Student: The target is an Immunity protein 40 domain-containing protein from Gammaproteobacteria, possibly just one domain of it: MNNLLELYARCGKTLLDIGINEAALPISKIDEAINLFKKNNLLILGGDVYKKGSEGGFEFIYASWSYDSNDIQESILVARDYLEKFKEQDFYVVFVIKLLNHK

The starting binder is this nanobody: QVQLQESGGGLVQAGGSLRLSCTYSGQTSNLYGVGWFRQAPGKERETVATILILLGITQYADAVKGRFTISRDNAKDTVYLEMNSLKPEDTAVYYCASSEYGPGPRVFDNWGQGTQVTVSS

The two are predicted to dock like this:
């Protein structure tokens, strides 16, 4: 948990100026973030991709994915597969994460 | 549906401190984040501080950084706003709001009734 909080403190960007209760990470940090999600047993329910516009604000690009099951490793593979096409510098990713529910 | 109840408001001298509480109840398994907002007379409502419940990631408006602290106590289903070094400009009705997991962006769409904070000079 602490390493994940440190990543968001160092690299995270707020979306509150567009009314969204989220923190985004630059695309260059998604591998580090996903490794920390795995280390902390966090399920990736999905996410959204945003682009930072020329005026410095975030733009909706309507790029999102979801994962509706409960396998942490599979949720990571789904996220990595979706995000592969966004390996440019201007993209930012919101991850929606949750603790895995006990069966 | 999540229900929110604010408490802890009141009258305080400039330089003083208050702690606001936001107790949440109901269908709290969907709770994603909680925020404190404020609205002064004749002004638009503004964000004060937010917290993502799972990770404890916090964000603050520039005007309150270093003076206000948002925190959570999951055992008590409560989010706090500790307000220190209060200024007359902090006078407002303070609202707690929540966001939930679900499709689409996590926005603050569930609001408490507010608690008055008055800071006298």
């Amino acid at each position: 948990m602490n390493n994940l909080l440190e990543l968001y403190a160092r690299c995270g960007k707020t979306l509150l100026d567009i009314g969204i209760n989220e923190a985004a990470l630059p695309i260059s940090k998604i591998d580090e973030a996903i490794n920390l999600f795995k280390k902390n047993n966090l399920l990736i329910l999905g996410g959204d991709v945003y682009k930072k516009g020329s005026e410095g604000g975030f733009e909706f690009i309507y790029a999102s994915w979801s994962y509706d099951s409960n396998d942490i490793q599979e949720s990571i593979l789904v996220a990595r597969d979706y995000l592969e096409k966004f390996k440019e510098q201007d993209f930012y990713v919101v991850f929606v994460i949750k603790l895995l529910n006990h069966k | 549906q999540v229900q929110l109840q604010e408490s802890g408001g009141g009258l305080v001298q400039a330089g003083g401190s208050l702690r606001l509480s936001c107790t949440y109840s109901g269908q709290t398994s969907n709770l994603y984040g909680v925020g404190w907002f404020r609205q002064a007379p004749g002004k638009e409502r503004e964000t004060v501080a937010t917290i993502l419940i799972l990770l404890g990631i916090t964000q603050y408006a520039d005007a309150v950084k270093g003076r206000f602290t948002i925190s959570r106590d999951n055992a008590k289903d409560t989010v706090y706003l500790e307000m220190n070094s209060l200024k007359p400009e902090d006078t407002a009705v303070y609202y707690c709001a929540s966001s939930e997991y679900g499709p689409g962006p996590r926005v603050f769409d569930n609001w408490g009734q507010g608690t008055q904070v008055t800071v006298s000079s």

How does it sit?

Tutor: Numbering each chain sequentially, the binder's CDR2 lays Leu54, Leu55 and Ile57 against a largely hydrophobic patch including the target's Leu4, Tyr8 and Ile97. CDR3 reaches the target strand around Val96, and all three CDRs meet the target loop carrying Asn21 and Glu22. Structures and binding effects alike are computed here, not measured. Each step edits the template, meaning the best design so far.

Student: In the binder's CDR1, Tyr32 packs against and hydrogen-bonds to the target's Glu22. What is the expected outcome of p.Tyr32Asn?

Tutor: Probably much weaker binding, with no reliable pose. Asparagine can form hydrogen bonds, but it likely lacks the ring's reach and packing surface.

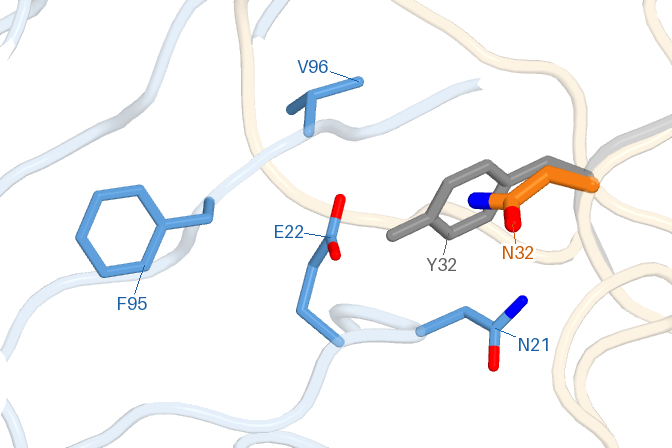
The edit p.Tyr32Asn overlaid on the template's pose near Asn21, Glu22 and Val96, with the old side chain gray, the new one orange and target residues blue. Dashes in these pictures mark polar contacts in a single prediction; the discussion ignores those that don't recur across predictions.

Student: Leu52, in CDR2, rests against the target's Asn21. Assume p.Leu52Ser is introduced. Is binding predicted to drop?

Tutor: Yes, sharply, and the binder has no dependable placement. Leucine's bulk may fill space there or support its own loop, which small, polar serine would do poorly.

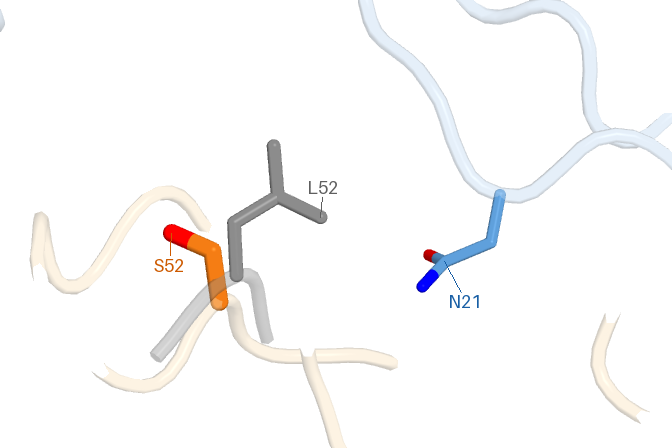
The edit p.Leu52Ser overlaid on the template's pose beside the target's Asn21.

Student: CDR3's Arg106 forms salt bridges with the target's Glu22 and Asp48, packs on Glu22 and shares a backbone hydrogen bond with Asn21. Should I expect p.Arg106Lys to leave binding intact, or change it?

Tutor: Expect a large change for the worse, with the pose uncertain. Lysine keeps the charge, so arginine's broad guanidinium group, able to engage two carboxylates, probably matters.

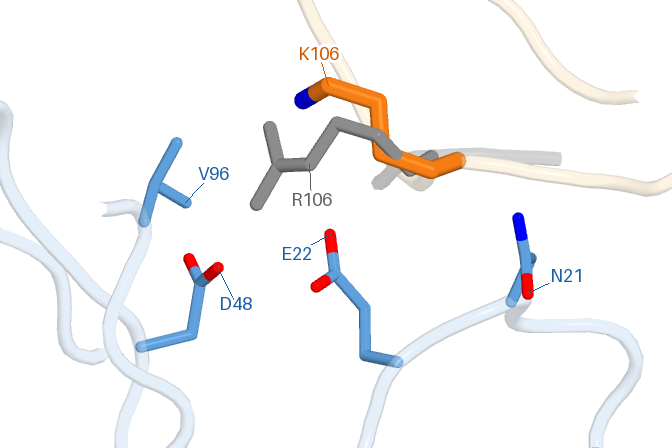
The edit p.Arg106Lys with the target's Asn21, Glu22, Asp48 and Val96.

Student: Thr50, in CDR2, touches the target's Leu16. What is expected of p.Thr50Ile?

Tutor: Probably greatly diminished binding, without a trustworthy pose. Isoleucine might seem a natural partner for leucine, but it adds bulk and removes a hydroxyl, and either could matter.

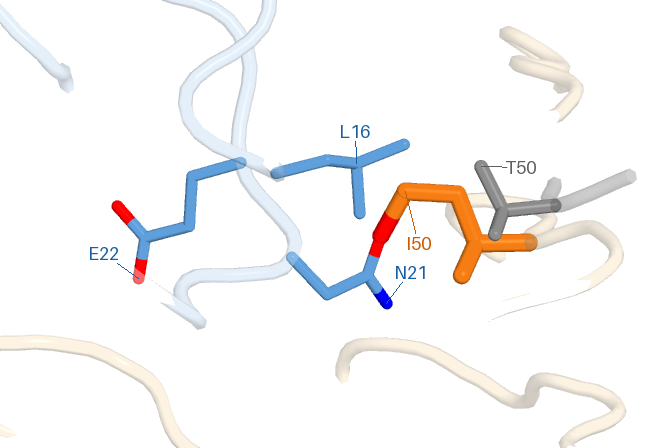
The edit p.Thr50Ile with the target's Leu16, Asn21 and Glu22.

Student: CDR3's Tyr101 packs against the target's Leu45, Val96 and Lys98, and hydrogen-bonds to the backbone of Ile97. With p.Tyr101Arg, is binding predicted to drop?

Tutor: Yes, steeply, and no convincing pose emerges. Arginine likely fits poorly where a flat ring lay on nonpolar surface, and it brings positive charge near Lys98.

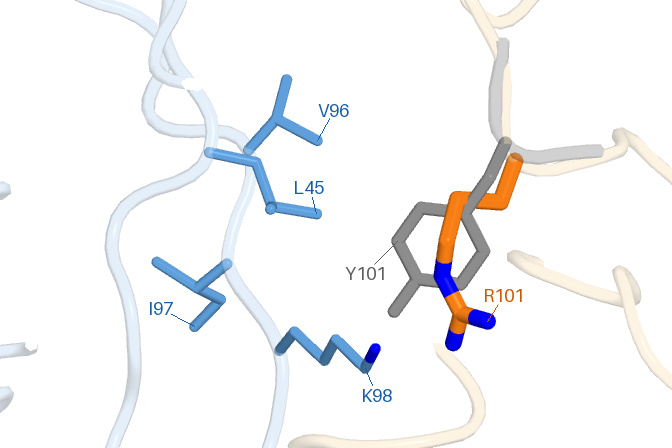
The edit p.Tyr101Arg with the target's Leu45, Val96, Ile97 and Lys98.

Student: In CDR1, Leu31 has no stable target contact and Gly33 just grazes the target's Asn21. Should I expect p.Leu31Val with p.Gly33Ser to change binding?

Tutor: Yes, for the better, and this becomes the template. Neither new residue holds a steady contact. However, the binder's Tyr32 gains the target's Val96 and Thr50 shifts from Leu16 to Asn21, while Leu52 leaves Asn21 and Leu55 leaves Met1. The pair may reseat the loops, though neither edit can be credited alone.

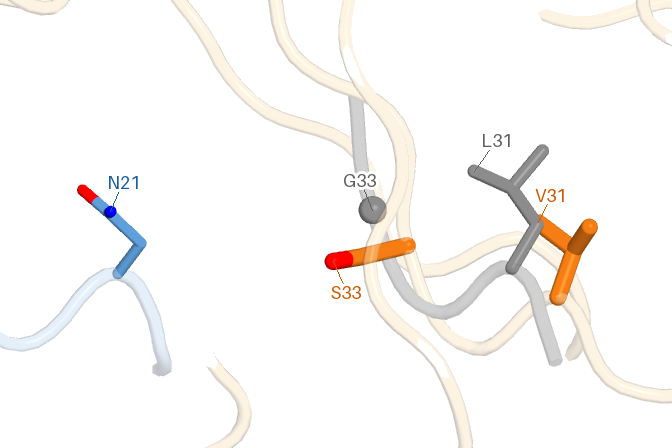
The edits p.Leu31Val and p.Gly33Ser near the target's Asn21.

Student: Thr58, in CDR2, makes no lasting contact with the target. What is the expected outcome of p.Thr58Pro?

Tutor: Probably improved binding, so it is carried forward. Proline makes no steady contact either. The binder's Leu55 gains the target's Tyr8, but Gln59 loses Ala23, Pro105 loses Ile20, and Arg106 loses a backbone hydrogen bond with Glu22. The binder's Asp62 also nears the target's like-charged Asp17. Those contacts hardly explain a gain; perhaps proline stiffens CDR2 in a useful shape.

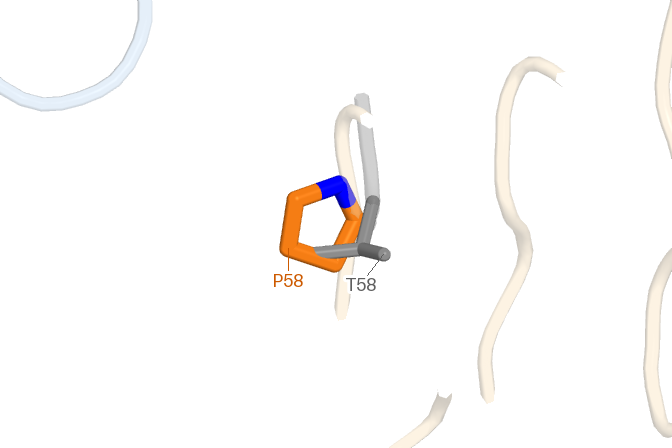
The edit p.Thr58Pro, with no target residue close enough to draw.

Student: Thr50 now lies against the target's Asn21, and Tyr101 keeps its strand contacts. Assume p.Thr50Arg and p.Tyr101Val together. Is binding predicted to drop?

Tutor: Yes, heavily, with no settled pose. Arginine may crowd the target's loop, while valine lacks tyrosine's reach and hydroxyl. Their effects can't be separated.

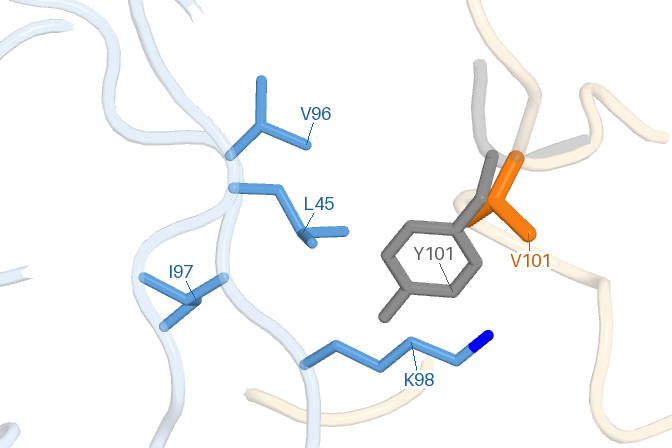
The edit p.Tyr101Val overlaid on the template's pose by the target's Leu45, Val96, Ile97 and Lys98.

Student: CDR2's Ile57 leans on Tyr8 in the target's helix. Should I expect p.Ile57Thr to leave binding intact?

Tutor: No, expect it to weaken. Threonine touches the target's Ala23 instead of Tyr8. Being shorter and more polar, it probably covers the aromatic ring less well.

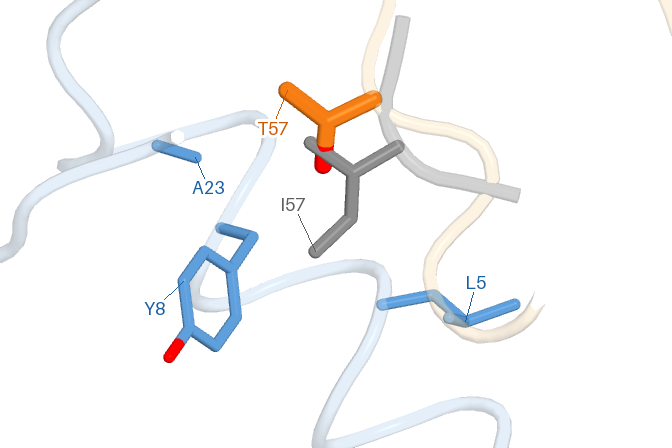
The edit p.Ile57Thr with the target's Leu5, Tyr8 and Ala23.

Student: CDR3's Ser99 starts out hydrogen-bonded to the target's Asn21, but has no steady contact in this template. What is expected of p.Ser99Ile?

Tutor: Probably stronger binding, and the template takes it on. Isoleucine has no steady target contact, yet the binder's Leu54, Leu55 and Ile57 gain the target's Met1, Leu5 and Ala23, respectively. The close approach of Asp62 to the target's Asp17 also disappears. Better packing within the nanobody may adjust how it sits.

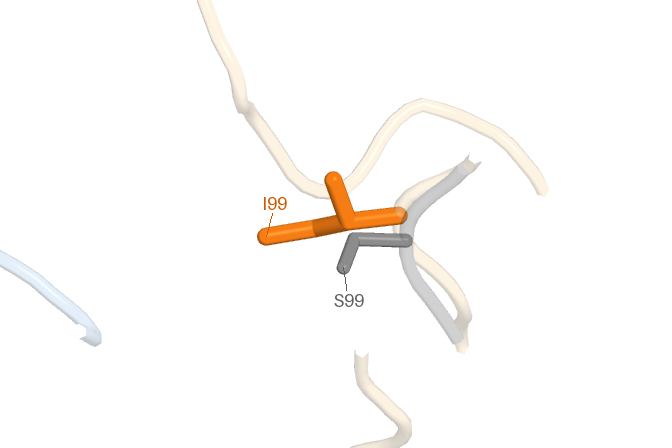
The edit p.Ser99Ile, with no target residue near enough to show.

Student: Leu55, in CDR2, now nestles among the target's Leu4, Leu5, Tyr8 and Ile97. Given p.Leu55Asp, is binding predicted to drop?

Tutor: Yes, severely, and the placement becomes unreliable. Burying a carboxylate in that greasy patch would likely strip away its water without supplying a partner for its charge.

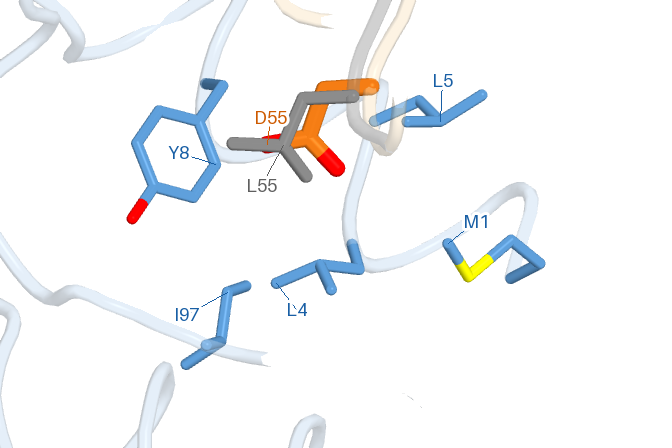
The edit p.Leu55Asp overlaid on the template's pose among the target's Leu4, Leu5, Tyr8 and Ile97.

Student: Tyr101 now packs along the target's Leu45, Val96, Ile97 and Lys98, keeping its hydrogen bond. Should I expect p.Tyr101Ser to change binding?

Tutor: Yes, much for the worse, with no credible pose. Serine has a hydroxyl too, but presumably cannot place it as far out or replace the ring's packing.

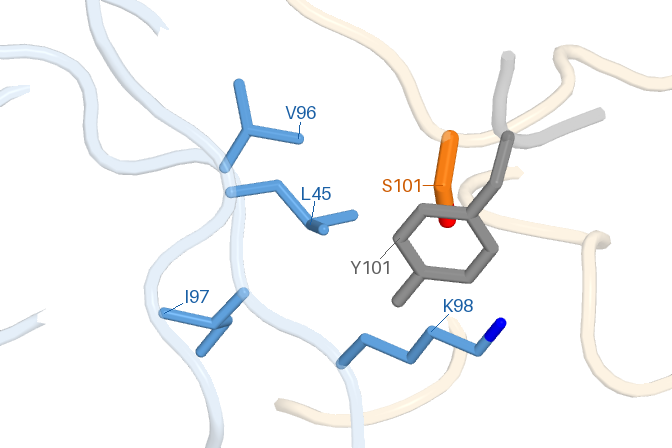
The edit p.Tyr101Ser with the target's Leu45, Val96, Ile97 and Lys98.

Student: Arg106 still bridges the target's Glu22 and Asp48, and now touches Val96. What is the expected outcome of p.Arg106Val?

Tutor: Probably far weaker binding. Valine holds no steady contact, and a new hydrogen bond from the binder's Ser33 to the target's Asn21 apparently cannot make up for the lost salt bridges.

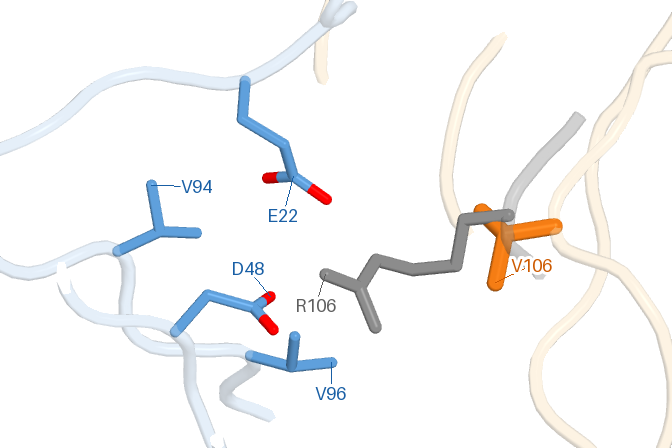
The edit p.Arg106Val with the target's Glu22, Asp48, Val94 and Val96.

Student: With Thr50 on the target's Asn21 and Tyr101 along the strand, assume p.Thr50Val plus p.Tyr101Trp. Is binding predicted to drop?

Tutor: Yes, a long way, leaving the pose in doubt. Valine keeps threonine's shape and tryptophan is aromatic, but both lack the original hydroxyl, and tryptophan is bulkier. Either edit could be responsible.

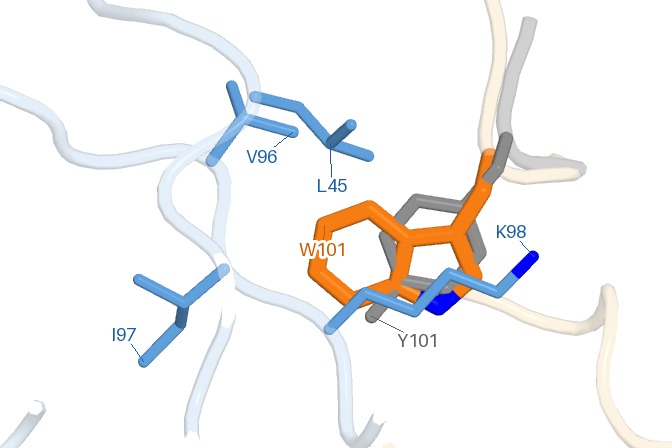
The edit p.Tyr101Trp overlaid on the template's pose by the target's Leu45, Val96, Ile97 and Lys98.

Student: Should I expect p.Arg106Pro, replacing the arginine that reaches the target's Glu22, Asp48 and Val96, to leave binding intact?

Tutor: No, expect a large loss. Proline only brushes Glu22. It offers no charge to the acidic pair and may also distort CDR3.

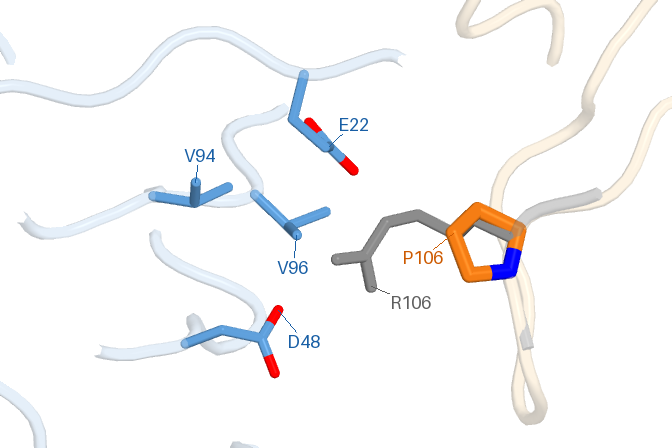
The edit p.Arg106Pro with the target's Glu22, Asp48, Val94 and Val96.

Student: What is expected of p.Thr50Ser, where the threonine packs against the target's Asn21?

Tutor: Probably diminished binding. Serine keeps that packing and adds a hydrogen bond to Asn21. Elsewhere, though, the binder's Leu55 loses the target's Leu5, Ile57 loses Ala23, and Gln59 loses its hydrogen bond to Leu16's backbone. Threonine's methyl may help position CDR2, so one extra bond need not mean a better interface.

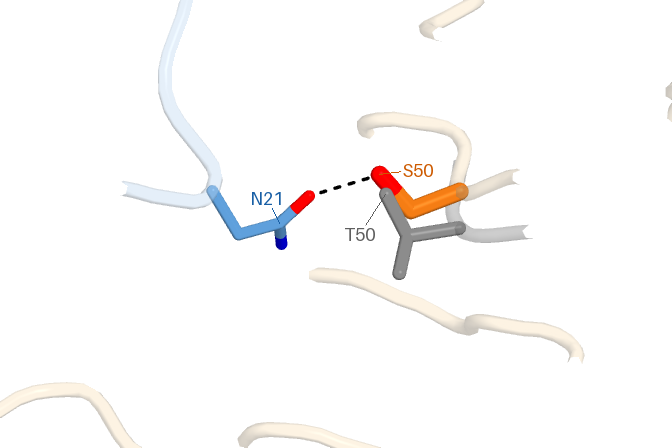
The edit p.Thr50Ser beside the target's Asn21.

Student: The binder's Ser33 has no steady contact, and Pro58 only skims the target's Thr14. Assume p.Ser33Gly and p.Pro58Thr restore the starting residues. Is binding predicted to drop?

Tutor: Yes, markedly. Neither restored residue holds a stable contact. The binder's Leu54 trades the target's Met1 for Leu99, and Gln59 loses its bond to Leu16's backbone. That fits a role in shaping the loops, without showing which position matters more.

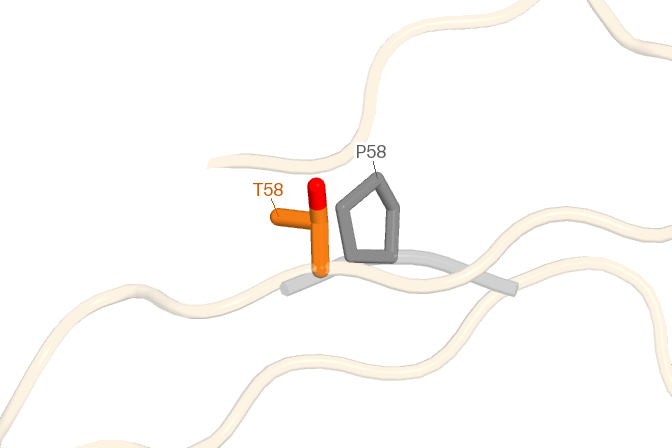
The edit p.Pro58Thr, with no target residue within drawing range.

Student: CDR1's Ser29 lightly touches the target's Lys98 and His102, while Tyr101 lies along Leu45 and Val96 through Lys98. Should I expect p.Ser29Lys with p.Tyr101His to change binding?

Tutor: Yes, greatly for the worse, with no firm pose. Histidine's smaller ring may miss tyrosine's contacts, and the new lysine may repel Lys98, but the pair doesn't isolate either effect.

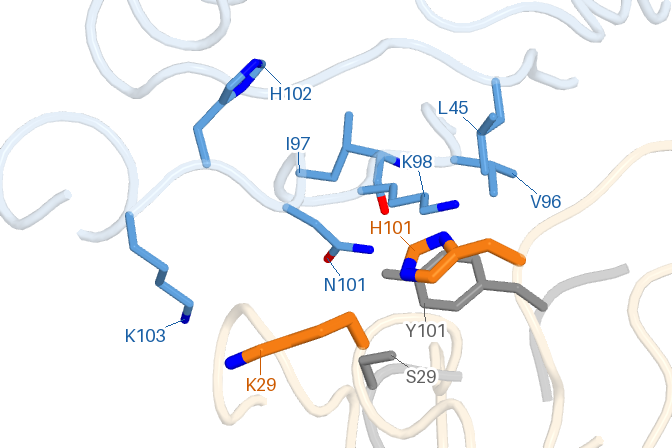
The edits p.Tyr101His and p.Ser29Lys near the target's Val96, Ile97, Lys98 and His102.

Student: Which design comes out best overall?

Tutor: The template carrying p.Leu31Val, p.Gly33Ser, p.Thr58Pro and p.Ser99Ile. It has a confidently modelled interface and is predicted to bind far better than the start: QVQLQESGGGLVQAGGSLRLSCTYSGQTSNVYSVGWFRQAPGKERETVATILILLGIPQYADAVKGRFTISRDNAKDTVYLEMNSLKPEDTAVYYCASIEYGPGPRVFDNWGQGTQVTVSS

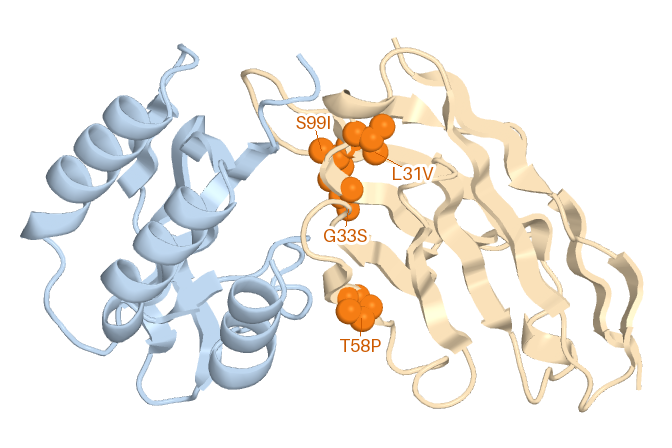
The final complex, with the target pale blue, the binder pale orange and side chains that differ from the start as orange spheres.

Student: So what does this target want from a binder?

Tutor: The predictions favor hydrophobic side chains at binder positions 54, 55 and 57, covering the target's helix around Leu4, Leu5 and Tyr8, along with Ile97. They favor tyrosine at 101, lying on the target's strand and bonding to its backbone, and arginine at 106, bridging Glu22 and Asp48. The target's loops are met by the binder's Tyr32 at Glu22, Thr50 and Phe108 at Asn21, and Gln59 at Thr14 and Leu16, though Leu54, Gln59 and Phe108 are never edited.

The predicted gains come from positions with little direct contact, probably by adjusting how the contacting residues sit. Avoid charge or polarity against the hydrophobic patch, and small polar replacements for Tyr32 or Leu52. Be wary even of conservative swaps at Thr50, Tyr101 and Arg106, where every variant tried is predicted to bind less well.